# Fitting a minibinder to a bacterial putative pre-16S rRNA nuclease

This site on a bacterial putative pre-16S rRNA nuclease mixes two kinds of chemistry. Aromatic and other nonpolar side chains lie between an acidic loop and a polar, lysine-bearing helix, so a binder has to cover greasy surface without stranding the charges around it.

Target sequence: MKVLSIDFGTKRVGLAISDPDQIFAFPYKVMERTTRDAMFSELLEIIENEKVGDIVIGLPLSLDGEDTLTTRQVRNFAASLERRVDLPIHLVDERLSSIAAEDELKEAGLWDRKRKKNLDSQAAKIILETWLARA

Starting minibinder, 90 residues: MTEEQRELAAQRRRDLEEIIKILRDLGDGNDEIVRMTQRALVEPTPEGMYGIFQGLYEKFRKAIESHKPQYAAAIHLIADAQAINLTLQQ

This is the structural model for those sequences.
Amino acid sequence: MKVLSIDFGTKRVGLAISDPDQIFAFPYKVMERTTRDAMFSELLEIIENEKVGDIVIGLPLSLDGEDTLTTRQVRNFAASLERRVDLPIHLVDERLSSIAAEDELKEAGLWDRKRKKNLDSQAAKIILETWLARA
Amino acid sequence: MTEEQRELAAQRRRDLEEIIKILRDLGDGNDEIVRMTQRALVEPTPEGMYGIFQGLYEKFRKAIESHKPQYAAAIHLIADAQAINLTLQQ
Repeated sequence: MKVLSIDFGTKRVGLAISDPDQIFAFPYKVMERTTRDAMFSELLEIIENEKVGDIVIGLPLSLDGEDTLTTRQVRNFAASLERRVDLPIHLVDERLSSIAAEDELKEAGLWDRKRKKNLDSQAAKIILETWLARA
Repeated sequence: MTEEQRELAAQRRRDLEEIIKILRDLGDGNDEIVRMTQRALVEPTPEGMYGIFQGLYEKFRKAIESHKPQYAAAIHLIADAQAINLTLQQ
């Protein structure tokens, strides 16, 4: 089954998805925040249509590992999603971000410091890559 | 378009052109994938681009599984191109 990653934000929600074998992460969608009900309805539709078996949510912690206001917002989102789905939900510490894509581009001679990073769905991809790398 | 949007579109174009170079360096067996990438360069709609990038992703994913590690950089370039496409749709 596929893994869906979520970069939760107050204005936009970035999504990335794995292949069924959980080897690669790919940008899926950027959702603009409308209503809470509309957001969860769209997430549930994606989960069913893509046959998602695990959900990963990026958790922005302070450098000391303590919760911030943004961290609490993410934990609240995760709890609300948990009440709506019967799937494992994993919180990924964003301080542990994967650099595999950067390393592979550097090895190919294609890395450029001017490259734009952390687009919403790209951030979701990095969160998912971080999760998949520990397996 | 803003200047940031123009820079993202330029990066996407360069990334797609680099994918074509990678494929040509790997030899003749990649003509279909080259044509798909060339179509993405001229695709006028975000929905059309999305579909092309999904197809390229699936083909490169299979190529890596078949022991063509030279495709590893290409799959990340396709992912970056899709992330740009999703950003510019907004």

All structures and binding effects here are computed, not measured, and may be mistaken. Each candidate is made from the best design so far, called the reference, and compared with it.

## The target's strands and the helices beside them

Binding to the target after Y50V and A83V is predicted to be much reduced. In the reference, Y50 on binder helix 3 hydrogen-bonds to the backbone of target Y28, while A83 on helix 4 sits against target P27 and Q122. Valine cannot make that hydrogen bond, and its branching may crowd the alanine's spot. The candidate has no reliable pose, so both explanations are inferences.

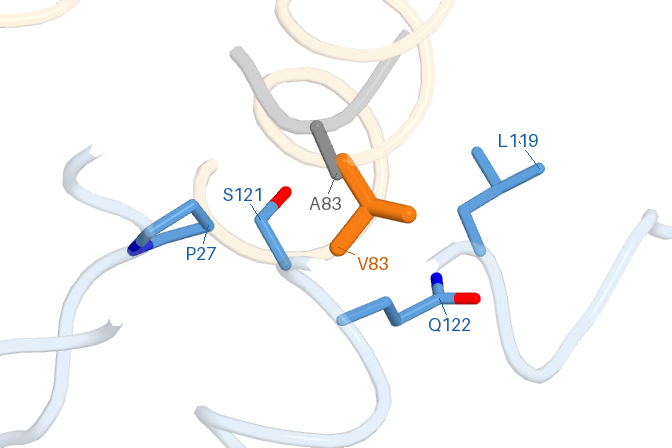
A83V overlaid on the reference pose, with the old side chain gray, the new one orange, and target P27, L119, S121 and Q122 blue. Throughout, dashed lines are the polar contacts of just the one model drawn; the text goes by what most predictions agree on, which may be fewer bonds.

With H76K and I78F, both on helix 4, the binder appears in the model to bind less tightly. Binder H76 touches target A101, E104 and L105 and hydrogen-bonds to E104, while binder I78 rests against target F26. Lysine could pair with the glutamate but may fit less well than the ring, and phenylalanine may be too bulky. Their actual placement is uncertain.

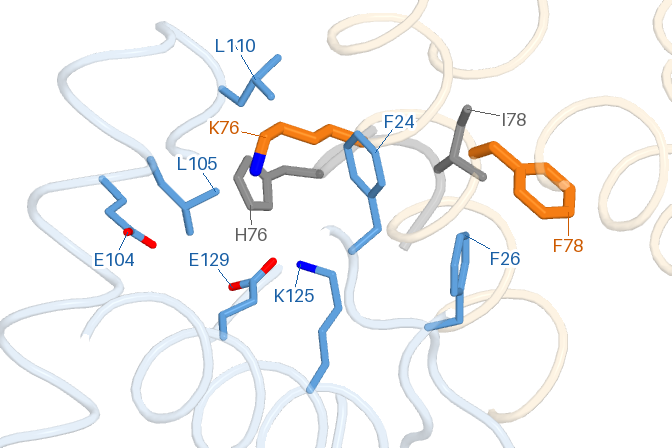
H76K and I78F with target F24, F26, E104 and L105.

Where L77Y and A79Y are made, this binder's predicted affinity drops steeply. On helix 4, L77 meets target L105, and A79 nestles among target F26, P27 and K125. No dependable complex emerges, but a tyrosine ring would plausibly overfill a space that suits a methyl group.

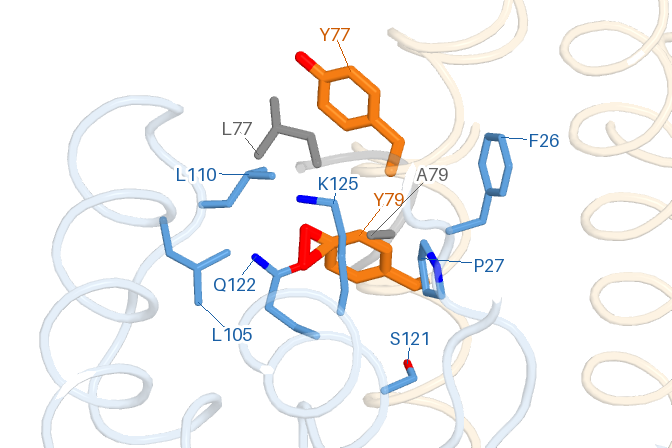
A79Y and L77Y with target F26, P27, L105 and K125.

Binding after I64M and I78Q is computed to be weaker. Binder I64, in a loop, contacts target F24, and binder I78 contacts target F26. Methionine stays nonpolar but is more flexible, while glutamine brings a polar amide to an aromatic surface. Either could loosen the fit, and the pose is too uncertain to say which.

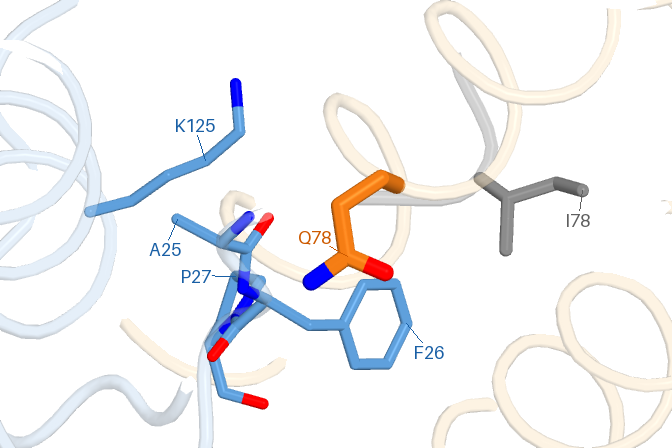
I78Q overlaid on the reference pose, near target A25, F26 and P27.

## The basic stretch and the acidic loop

With L8D and I64V, the binder is expected to hold the target less tightly. L8 on helix 1 lies against target K116 and L119. Aspartate offers charge to the lysine but little to the leucine, and valine shortens the binder's reach toward target F24. Lost nonpolar contact is a reasonable guess, without a trustworthy structure to check. The starting design is still the reference.

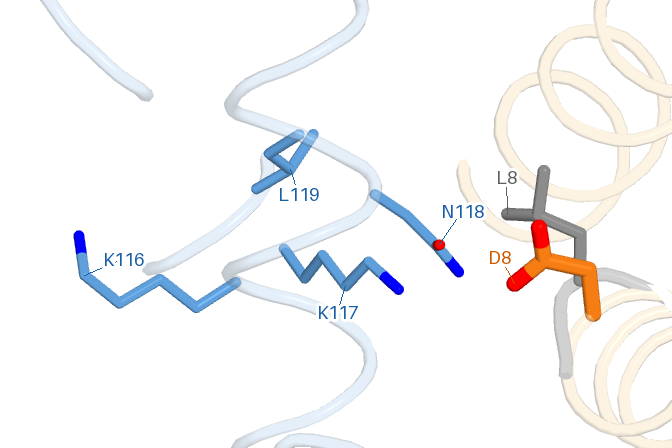
L8D beside target K116, K117, N118 and L119.

Where Q11E and L77A are made, predicted affinity climbs. Q11 on helix 1 touches target R115 and hydrogen-bonds to the backbone of target K116, whereas E11 lies against K116 and forms a salt bridge with it. Binder A77 gives up the leucine's contact with target L105. Elsewhere, binder E7 loses its salt bridge to target K116, and binder E18 and H76 part from target L110 and A101, respectively.

An acid suits this basic stretch, and the smaller alanine may let helix 4 settle differently, but neither mutation is tested alone. Both carry forward into the new reference.

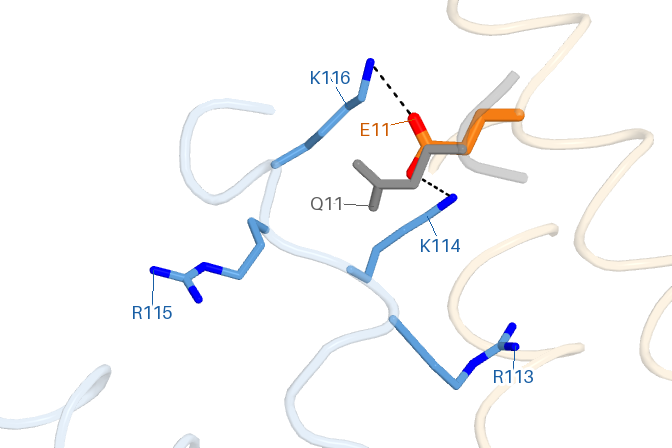
Q11E with target R113, K114, R115 and K116.

Binding after E65Y and Q90W is predicted to be greatly reduced. E65 on helix 4 sits near the like charges of target D19 and D21, and Y65 replaces that with a hydrogen bond to D21 and contact with target I23, which looks favorable. At the binder's tail, however, Q90 touches target R12 and V30, while W90 finds no lasting partner. That loss may contribute, though the contacts hardly explain so large a drop.

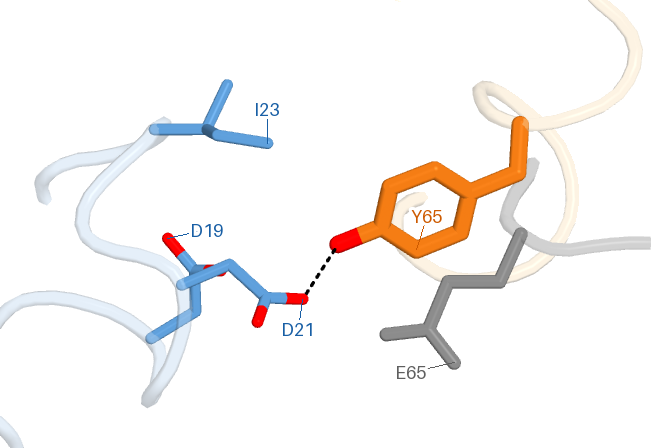
E65Y with target D19, D21 and I23.

With L8I and Y57F, the modelled binder appears to bind far less tightly. Binder L8 now only grazes target K116 and L119, and Y57 on helix 3 leans on target F26. Both swaps look mild, but isoleucine branches close to the helix backbone and phenylalanine lacks the hydrogen-bonding hydroxyl. The candidate cannot be placed reliably, and the old contacts leave the cause open.

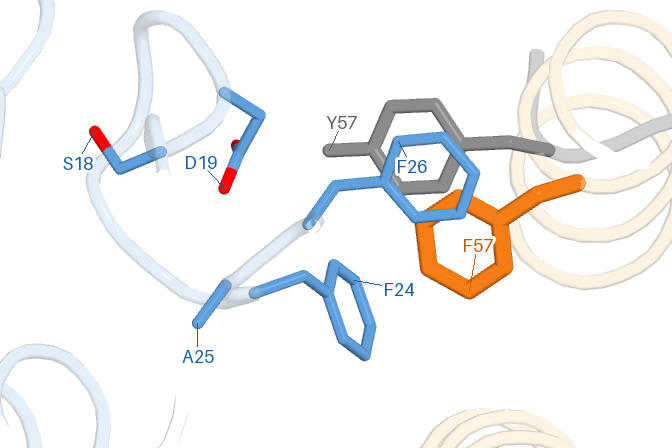
Y57F overlaid on the reference pose, near target D19, F24 and F26.

## Binder helix 4 and its neighbors

Where A83S and T87E are made, computed affinity falls sharply. Binder A83 fits against target P27 and Q122, with a backbone hydrogen bond to target S121, and binder T87 touches target L119. Both replacements are more polar, and a charge beside the leucine could be costly, although no clear pose confirms it.

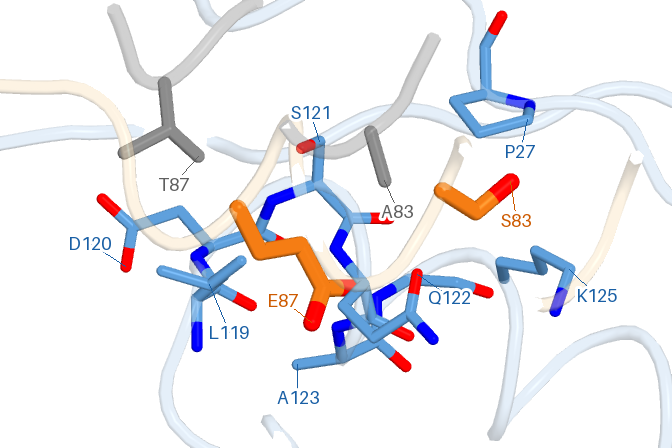
A83S and T87E overlaid on the reference pose, near target P27, L119, S121 and Q122.

Binding after R61K and I84W is expected to be much weaker. R61 on helix 3 lies across target D19 and F24, while I84 on helix 4 just brushes target L119. Lysine keeps the charge but loses arginine's flat guanidinium group, and tryptophan needs much more room than isoleucine. Either might explain why no settled complex appears.

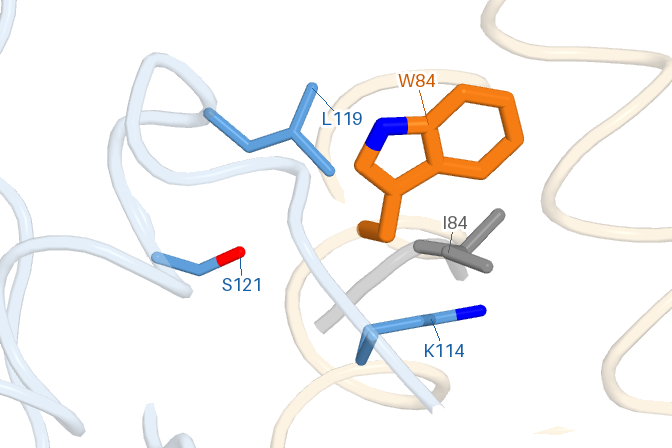
I84W overlaid on the reference pose, near target K114, L119 and S121.

With A77L and T87V, the binder is predicted to bind far less tightly. Binder L77 regains target L105, and V87 keeps the threonine's contact with target L119. Binder R61 gains a salt bridge to target D19 but leaves target F24, and binder E65 is no longer close to the loop's acids. Much of that sounds helpful, so the contacts do not account for the result. Restored bulk at position 77 or the missing hydroxyl at 87 could be responsible.

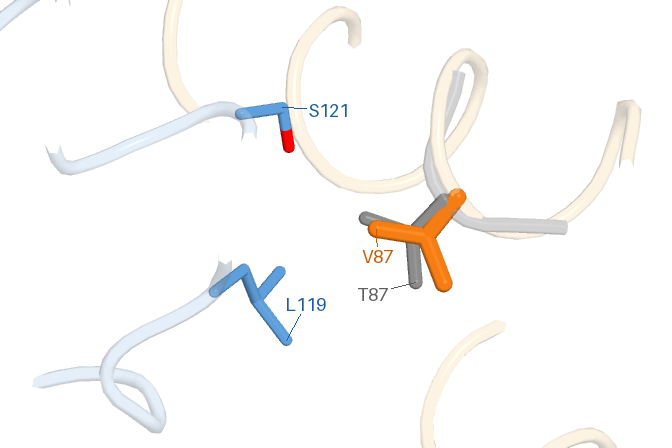
T87V with target L119 and S121.

Where R61M and D80H are made, modelled affinity slips a long way. Methionine removes the binder's positive charge beside target D19 and F24. Histidine replaces binder D80, which hydrogen-bonds to target Q122 in a basic neighborhood. The new geometry is unresolved, but both mutations plausibly worsen the charge match.

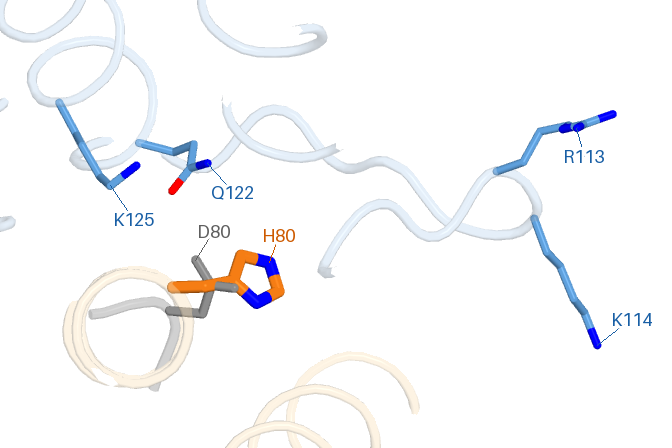
D80H with target R113, K114, Q122 and K125.

Binding after D80E and Q82N is predicted to be far weaker. The binder's acid facing target Q122 grows by a methylene, while its amide lying against target F26 and P27 shrinks by one. Since the functional groups are preserved, reach may matter at one or both positions, though there is no credible pose to inspect.

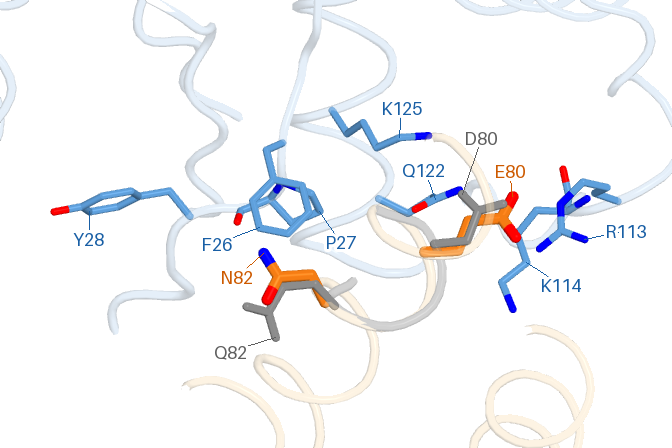
D80E and Q82N overlaid on the reference pose, near target F26, P27, Q122 and K125.

With E18S and A83S, the binder appears much less tightly bound in the prediction. E18 on helix 1 has no persistent target partner, whereas binder A83 sits directly against target P27 and Q122. Serine favors helices less than either residue, so the cost could lie in the fold as well as the interface. The bound arrangement remains uncertain.

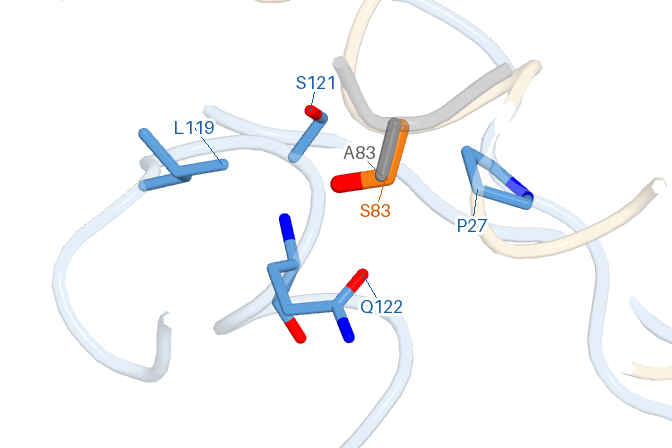
A83S overlaid on the reference pose, near target P27, L119, S121 and Q122.

Where D80E and A83S are combined, expected affinity drops heavily. Both original residues meet target Q122, so a longer acid and an added hydroxyl may disturb the same patch. No convincing pose is found, and the effects cannot be separated. The reference still carries only Q11E and L77A.

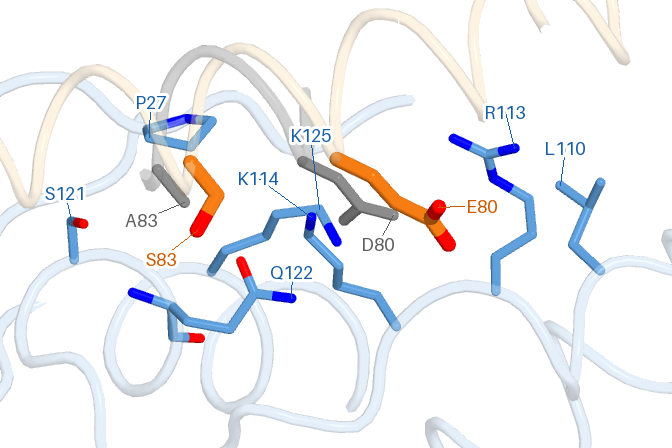
D80E and A83S overlaid on the reference pose, near target P27, S121, Q122 and K125.

## Binder helix 3 and the aromatic patch

Binding after F60Y and A83S is predicted to be greatly improved. F60 on helix 3 has no consistent target contact, but Y60 reaches target F24. Binder S83 keeps the backbone hydrogen bond to target S121 and the contact with Q122, while letting go of P27.

The pose also shifts. Binder Y50 trades its hydrogen bond to the backbone of target Y28 for one to target K2, and gains contact with target I17 and F26. Binder Q54 and Y57 both leave F26. Since every other candidate containing A83S fares much worse, F60Y or its pairing with serine probably enables this arrangement, though neither is tested alone. Both mutations enter the reference.

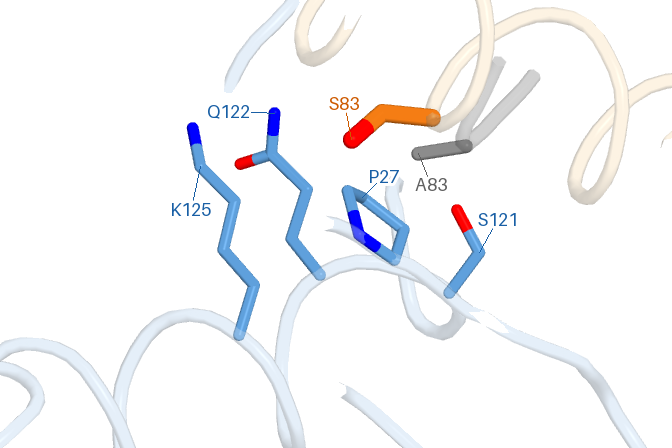
A83S with target P27, S121, Q122 and K125.

With Y57F and L86W, the binder is computed to bind far less tightly. In the shifted reference, binder Y57 lies along target D19, P20, D21 and F24 and hydrogen-bonds to D21. L86 on helix 4 fits against target P27, K29 and V30. Phenylalanine lacks the hydroxyl suited to that acidic loop, and tryptophan may overfill the leucine's place. Without a reliable pose, either remains possible, and neither mutation is kept.

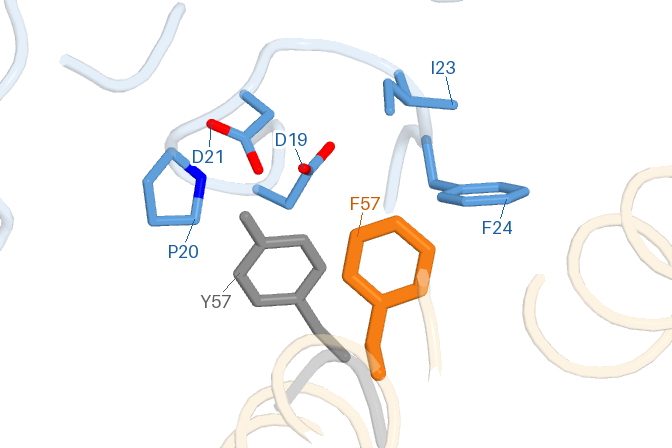
Y57F with target D19, P20, D21 and F24.

## The whole interface

The best design carries Q11E, F60Y, L77A and A83S. It is predicted to bind far better than the starting design, and its interface is modelled with confidence.

Final sequence: MTEEQRELAAERRRDLEEIIKILRDLGDGNDEIVRMTQRALVEPTPEGMYGIFQGLYEKYRKAIESHKPQYAAAIHAIADAQSINLTLQQ

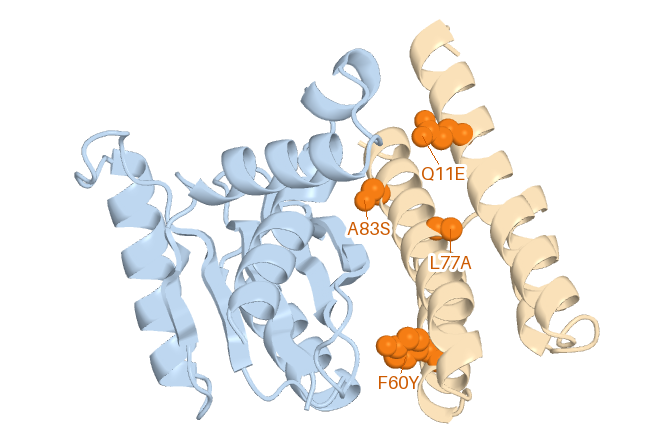
The final complex, with the target pale blue, the binder pale orange, and side chains that differ from the start as orange spheres.

The predictions favor a binder that covers target F24 and F26 with aromatic and other nonpolar surface. Binder F53, Y57, Y60, A72, I75 and H76 surround F24, while Y50, F53, I78 and Q82 meet F26. Tyrosine suits the borders of this patch, where binder Y50 hydrogen-bonds to target K2 and E50, and binder Y57 to target D21.

Along helix 4, the favored side chains are modest in size: small residues at 77, 79 and 83, aspartate at 80 for a salt bridge to target K125, and glutamine at 82 to reach the backbone of target P27. Leucine at 86 covers target P27, K29 and V30, and threonine at 87 touches target L119 while hydrogen-bonding to S121. On helix 1, glutamate at 11 lies against target R115.

Because every mutation comes paired with another, the warnings are tentative. The predictions lean against adding large rings along helix 4, removing hydroxyls at binder positions 50, 57 and 87, and changing side-chain length at 80 and 82.